# Matching a Mixed-Charge Helical Surface: A Minibinder Against a HEPN Domain

## The chemical problem

The target is a HEPN domain-containing protein from the DPANN group of archaea. The site is chemically mixed: lysines lie on one side, a cluster of acids on another, and greasy and aromatic side chains between them. A binder must bury the hydrophobic patches without leaving charged neighbors unanswered. The starting point was a 64-residue minibinder that meets this surface with its second helix and the long loop that follows. All structures and all outcomes described here were computed; none was measured.

Target sequence: MKIQDYFKEGLLRKVKVDRSEIKGSLDLAKRFLERAKGNMKIGYFDIAFTLAYNSMFHSARVLLFSLGVKERSHFAMINFLKAKFKGSKHIFQFLTILDSYRLSRHAIQYRGELCSELDAEEAIKDAEGFFNVVKDYFNKTKTL

Starting binder sequence: MTIRERQNEAFEEFVRRFRRERPDATRQDLLDAAVDQYLAFAEENGVELSELPFPDPRLLRPPR

In the starting model, binder Arg27 pairs with target Asp126, and binder Asp32 with target Lys89. Binder Leu31, Val35 and Leu39 cover target Ile97, Gln93 and Phe92. Farther along, the binder's loop lays Pro53, Phe54 and Pro57 over the target's Leu103, Thr96, Ser100 and Tyr101, and Arg61 reaches target Asp119 and Glu122.

## Helix 2 and the loop behind it

The first variant carried Val47→Ala, a substitution in the loop just after helix 2. The calculation rated it about level with the parent, which was kept. Neither side chain makes a lasting contact with the target, so trimming it probably matters little. Binder Pro57 did lose its contact with target Tyr101, without visible cost.

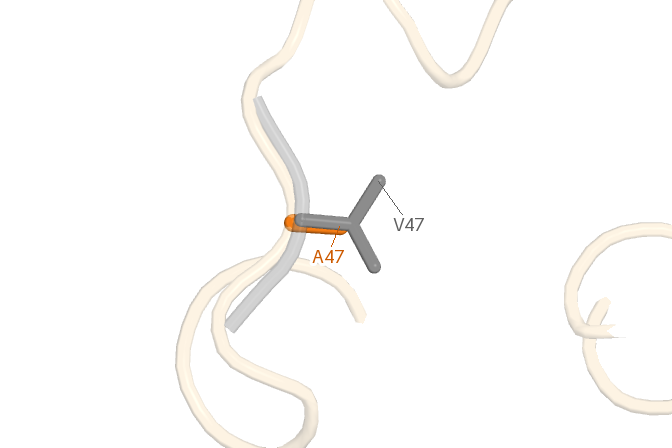
Close-up of Val47→Ala, with the old side chain in gray and the new one in orange; target residues would be blue, but none is close enough to be drawn. Dashes in these pictures mark polar contacts in a single prediction; the description keeps to bonds found in a majority of the models.

The next variant combined Tyr38→Phe, on helix 2, with Arg58→Leu, in the C-terminal loop. It was strongly disfavored by the calculation, and the parent stayed. Tyr38 had hydrogen-bonded to target Lys82, while Arg58 only grazed target Glu113 and Asp119. No reliable bound model emerged, so there are no new contacts to read. Phenylalanine lacks tyrosine's hydroxyl and leucine lacks arginine's charge; either loss could have contributed.

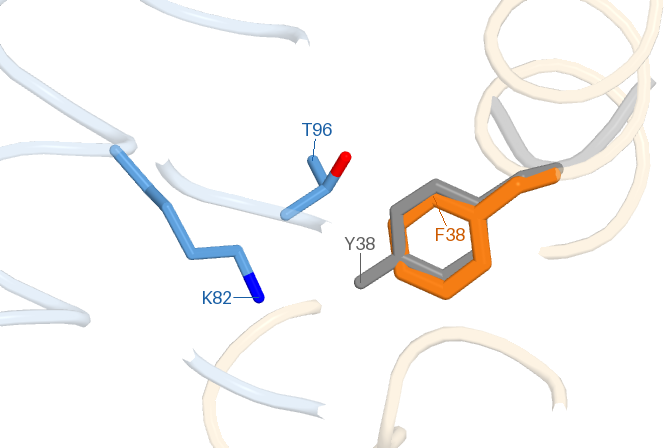
Close-up of Tyr38→Phe, with the variant laid onto the earlier design's pose, near target Lys82 and Thr96.

Glu12→Arg, on helix 1, and Asp32→Glu, on helix 2, were then tried together. This variant was a better predicted binder and became the new parent. Residue 12 has no steady target contact in either form, so the contacts do not explain its part. Glu32 kept the salt bridge to target Lys89, as its retained negative charge would suggest, but gave up the hydrogen bond to target Gln93. Binder Arg27 added a salt bridge to target Glu122.

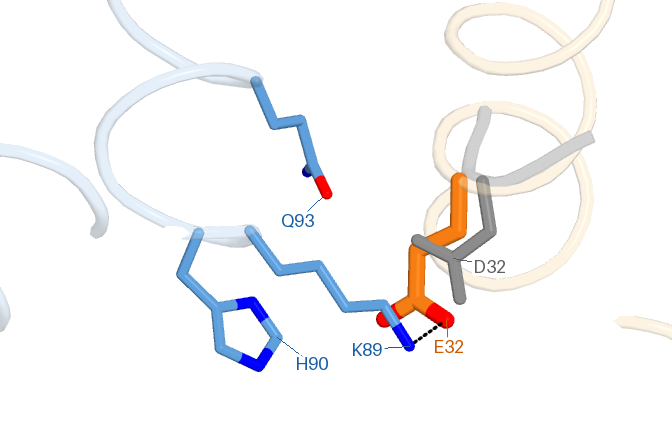
Close-up of Asp32→Glu near target Lys89, His90 and Gln93.

Gln28→Asp and Tyr38→Leu, both on helix 2, made up the following variant. It was predicted to bind far worse, and the parent was retained. Gln28 had hydrogen-bonded to target Gln93, and Tyr38 to target Lys82. The variant gave no dependable pose. Leucine cannot replace tyrosine's polar group, which may be part of the problem, but the pair cannot be untangled.

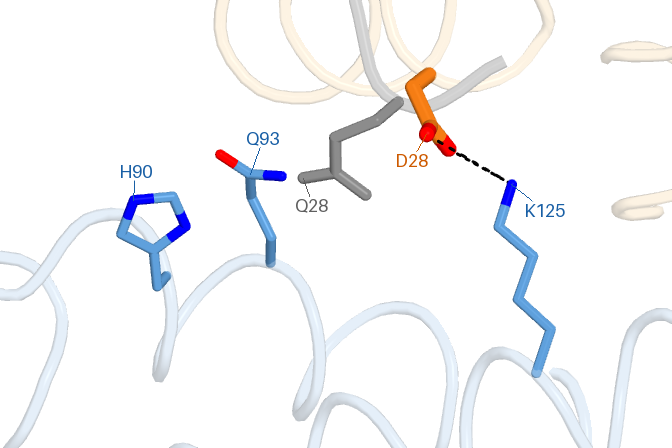
Close-up of Gln28→Asp near target His90, Gln93 and Lys125.

Another helix 2 pair was Arg27→Ser with Glu32→Thr. The calculation disfavored it heavily, so it was not carried forward. In the parent, Arg27 bridged target Glu122 and Asp126 while Glu32 bridged target Lys89. Both replacements are small and uncharged, so the likely trouble is that charges on both sides of the site went unanswered. Again, the model of the complex was not trustworthy.

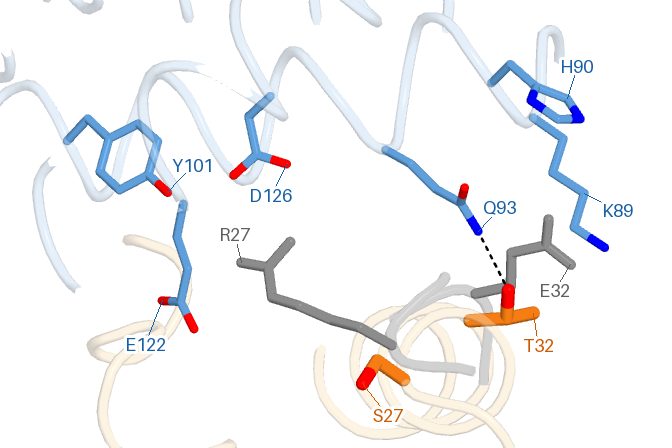
Close-up of Arg27→Ser and Glu32→Thr near target Lys89, His90, Gln93, Tyr101, Glu122 and Asp126.

## The C-terminal arginines and the middle of the interface

Arg58→Lys and Arg61→Trp both fall in the C-terminal loop. Together they made a much poorer predicted binder, and the parent stood. Arg58 had paired with target Asp119; Arg61 had paired with Asp119 and Glu122 while resting against target Leu118. Lysine preserves the positive charge at 58, whereas tryptophan removes it at 61, a plausible source of the loss. With no confident model and two changes, that remains a suspicion.

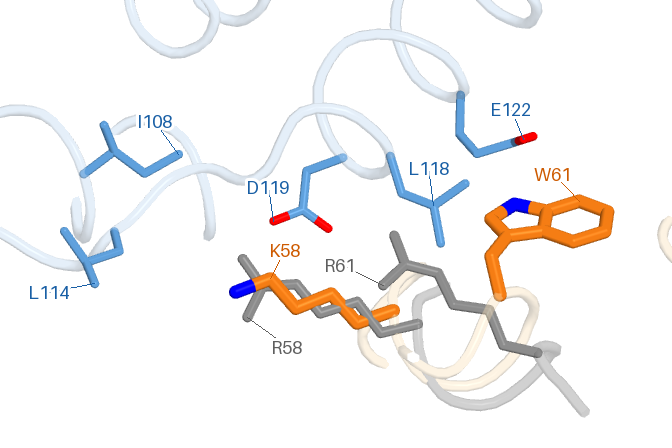
Close-up of Arg58→Lys and Arg61→Trp near target Ile108, Leu114, Leu118, Asp119 and Glu122.

A further variant joined Glu32→Leu, on helix 2, to Phe54→Gln, in the loop. It was expected to reduce affinity, and the parent was kept. Leu32 lost the salt bridge to target Lys89, though its backbone hydrogen-bonded there and its side chain touched Lys89, His90 and Gln93. Gln54 gained a hydrogen bond to target Thr96 and kept its backbone bond to Ser100. More contacts did not mean a better prediction; the lost charge at 32 or the lost aromatic ring at 54 may be why.

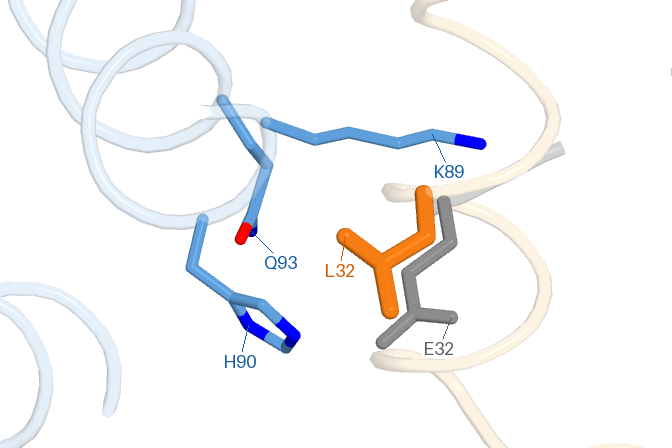
Close-up of Glu32→Leu near target Lys89, His90 and Gln93.

Gln28→Asn, on helix 2, was paired with Leu49→Val, in the loop. The pair was predicted to bind far worse and was dropped. Gln28 had hydrogen-bonded to target Gln93, while Leu49 lay against target Phe92 and held Lys82 through its backbone. Both new side chains are shorter relatives of the old ones, so lost reach is a reasonable guess, but no reliable pose was available to test it.

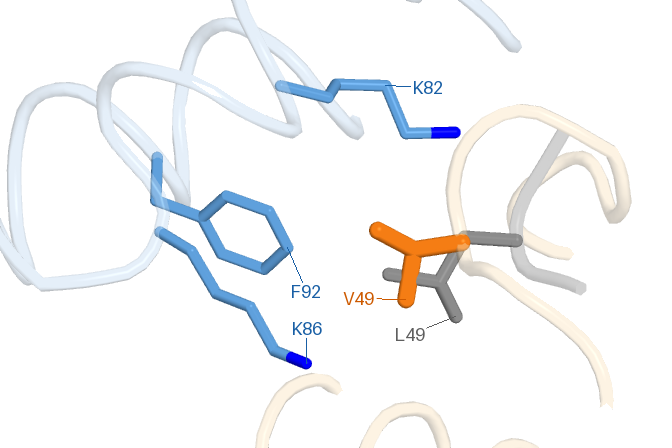
Close-up of Leu49→Val near target Lys82, Lys86 and Phe92.

## The loop at residue 57 and the acid-facing Arg27

Pro57→Val, in the binder's loop, was tested alone. The calculation favored it by a large margin, and it became the new parent. Pro57 had rested on target Ser100 and Tyr101; Val57 kept both contacts, added Ile97, and formed a backbone hydrogen bond to Ser100. A compact hydrophobic side chain probably suits the greasy surface of Ile97 and Tyr101. Nearby, binder Phe54 shifted its backbone bond from Ser100 to Asp99, and Leu49 reached target Lys86.

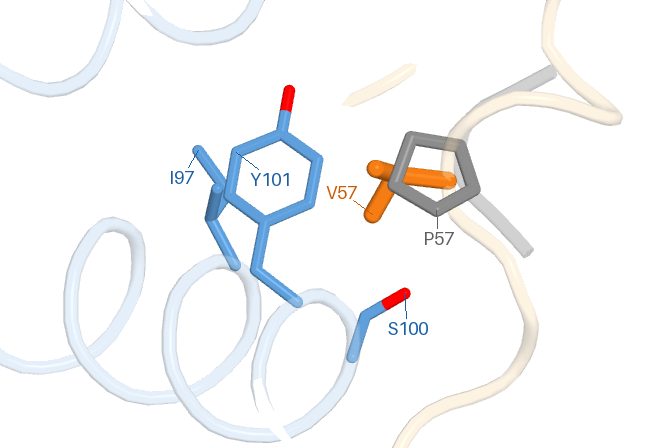
Close-up of Pro57→Val near target Ile97, Ser100 and Tyr101.

Arg27→Val, on helix 2, was also a single substitution. It was a far poorer predicted binder, so the parent remained. Arg27 had bridged target Glu122 and Asp126; Val27 made no lasting contact with the target. Here the effect belongs to one position, and the likeliest reason is the loss of positive charge facing two acids.

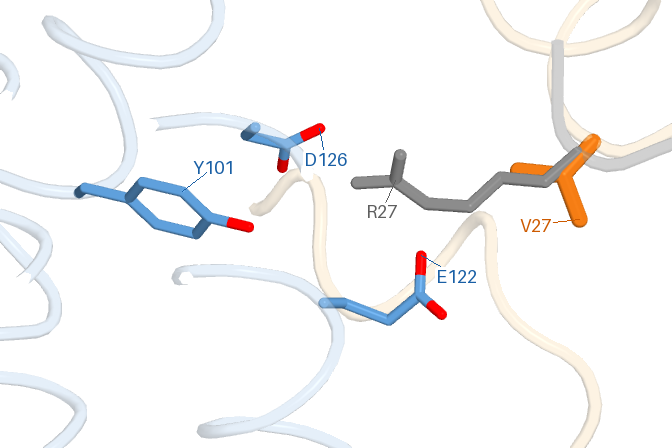
Close-up of Arg27→Val near target Tyr101, Glu122 and Asp126.

Arg27→Gln came next, together with Arg61→Met in the C-terminal loop. This variant, too, was strongly disfavored by the calculation and left the parent unchanged. Both arginines had formed salt bridges to the target's acids, Arg27 with Glu122 and Asp126, Arg61 with Asp119 and Glu122. Glutamine is polar and methionine is long, but neither is charged, which probably matters here. The bound model was unreliable, and the shares of the two changes are unknown.

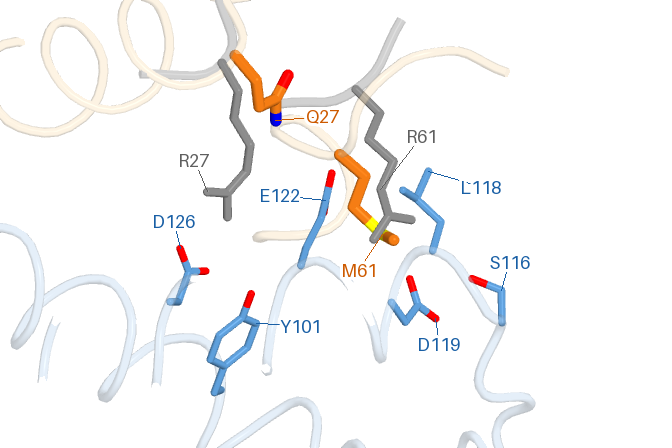
Close-up of Arg27→Gln and Arg61→Met, with the variant laid onto the earlier design's pose, near target Tyr101, Ser116, Leu118, Asp119, Glu122 and Asp126.

## The Ser50 contact and the helix 2 core

Ser50→Asp, in the loop, was expected to reduce affinity, and the parent was kept. Ser50 had touched target Ile3 and Asn79. Asp50 kept Asn79 and gained hydrogen bonds to the backbone of target Met1 and to Tyr6, but lost Ile3. A charged group may be poorly suited beside that hydrophobic residue. Contacts from binder Leu49 to Lys86 and from Phe54 to Asp99 also disappeared.

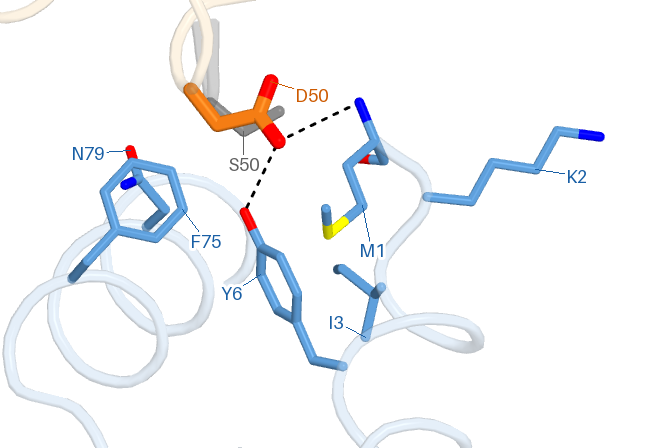
Close-up of Ser50→Asp near target Met1, Lys2, Ile3, Tyr6, Phe75 and Asn79.

Leu31→Tyr, on helix 2, and Asp56→Leu, in the loop, were combined in another variant. It was predicted to bind far worse than the parent, which stayed in place. Leu31 had covered target Gln93 and Ile97; Asp56 had only light contact with Ser100 and Ser104. Tyrosine is bulkier and more polar than leucine, so it may fit poorly against Ile97. Without a sound pose, Asp56→Leu could equally be responsible.

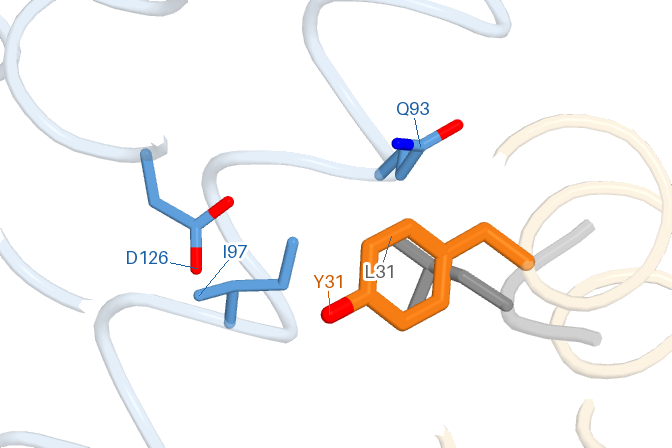
Close-up of Leu31→Tyr near target Gln93, Ile97 and Asp126.

Arg22→His, in the loop before helix 2, accompanied Glu32→Asp, on that helix. The calculation favored this variant, and it became the parent. Residue 22 had no steady target contact before or after. Glu32 had come to touch Lys89 and Gln93 only lightly, whereas Asp32 hydrogen-bonded to Gln93. That bond may have helped, but the gain cannot be assigned to either change.

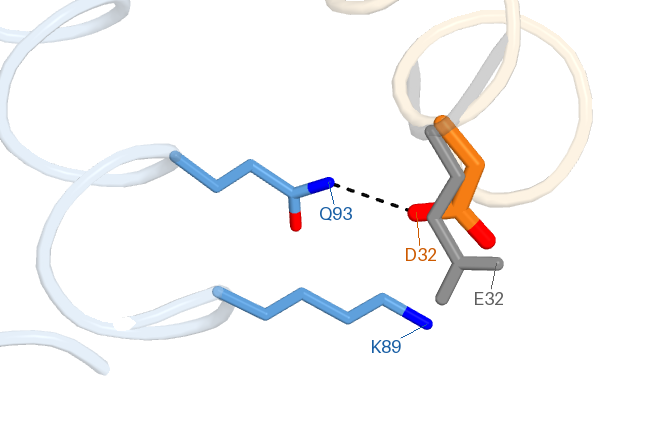
Close-up of Glu32→Asp near target Lys89 and Gln93.

## The end of the loop and its proline turn

Arg61→Lys, in the C-terminal loop, was predicted to bind about as well as the parent, which was retained. Arg61 had bridged target Asp119 and Glu122; Lys61 kept only the bridge to Asp119, along with contact to Leu118. Retaining the positive charge probably limited the damage. Binder Arg58 meanwhile exchanged its salt bridge to Asp119 for a hydrogen bond to Ser104.

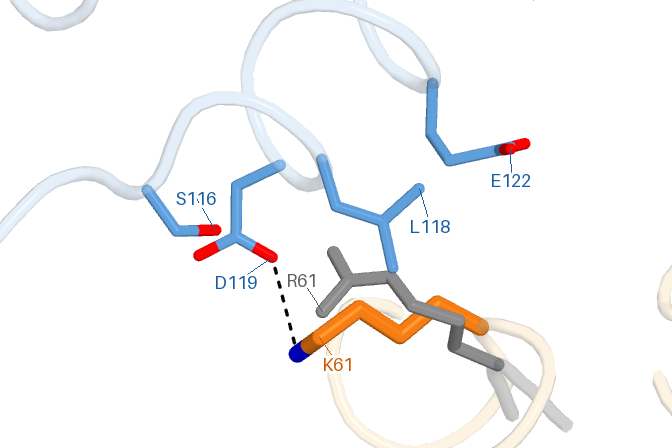
Close-up of Arg61→Lys near target Ser116, Leu118, Asp119 and Glu122.

Gln28→Arg, on helix 2, and Pro55→Ser, in the loop, formed a poorer predicted binder, and the parent was kept. Arg28 lost the hydrogen bond to target Gln93 and merely brushed it. Ser55 preserved the backbone bond to Ser100, while neighboring Phe54 lost its contact with Asp99. The weakened polar contact at 28 is one possible reason, though the proline change may also have counted.

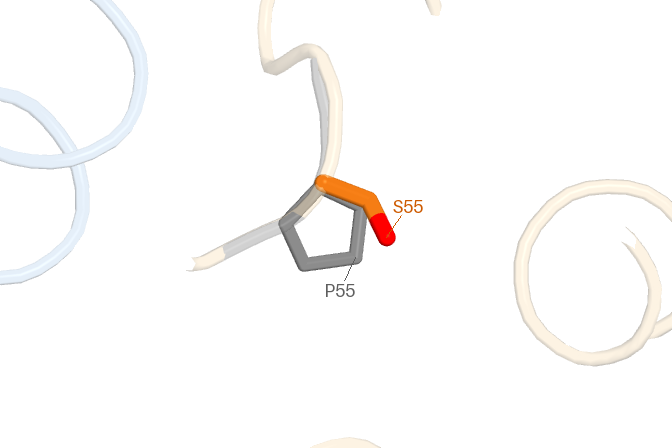
Close-up of Pro55→Ser, with no target residue close enough to be drawn.

Pro55→Asn was then examined alone. It, too, was predicted to bind worse, and the parent remained. The backbone bond to target Ser100 survived, but Phe54 again lost Asp99. That lost contact may contribute; the direct contacts of residue 55 do not explain the result.

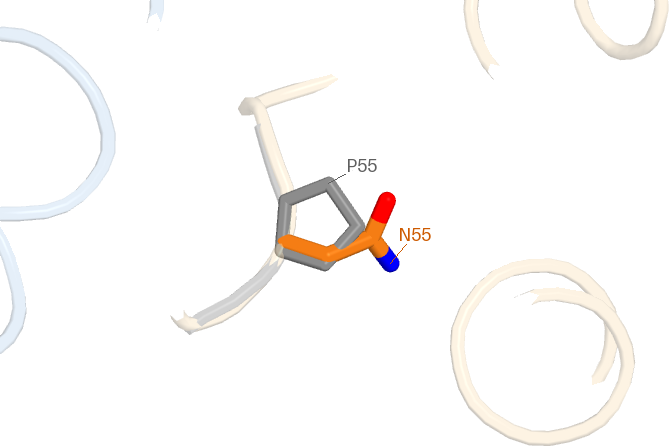
Close-up of Pro55→Asn, with no target residue close enough to be drawn.

## The resulting complex

The overall best was the parent established by Arg22→His with Glu32→Asp. Relative to the start it carries Glu12→Arg, Arg22→His and Pro57→Val, with residue 32 back to aspartate. It is a far better predicted binder than the starting design.

Final binder sequence: MTIRERQNEAFREFVRRFRREHPDATRQDLLDAAVDQYLAFAEENGVELSELPFPDVRLLRPPR

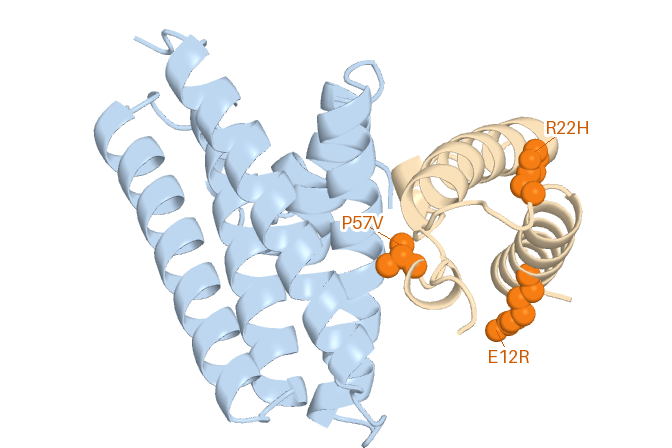
The whole final complex, with the target in pale blue, the binder in pale orange, and the side chains that differ from the start shown as orange spheres.

## What this target wants from a binder

The predictions favor a positive charge at binder position 27, facing target Glu122 and Asp126. Valine alone was heavily disfavored there, and serine and glutamine fared badly in pairs. Position 61 also appears to want a positive charge near Asp119 and Glu122: lysine was tolerated, while tryptophan and methionine appeared only in failing pairs. At position 58 the evidence is weaker, because both replacements were paired.

Near Lys89 and Gln93, an acid at position 32 looks suitable. Aspartate and glutamate each appeared in favored pairs, so neither is clearly superior, while threonine and leucine appeared in disfavored ones. Gln28 and Tyr38 are best kept for their polar contacts with Gln93 and Lys82, though every test of them was paired.

The hydrophobic center is carried by Leu31, Val35, Leu39, Leu49 and Phe54, around target Phe92, Ile97 and Thr96. Changes at 31, 49 and 54 came only in disfavored pairs, so caution is wiser than a firm rule. The clearest gain is valine at 57, against Ile97, Ser100 and Tyr101. Proline is favored over asparagine at 55, and small, uncharged serine over aspartate at 50.

The main things to avoid are removing positive charge opposite the acids and judging a substitution by its number of new contacts: Asp50 gained hydrogen bonds and was still predicted to bind worse.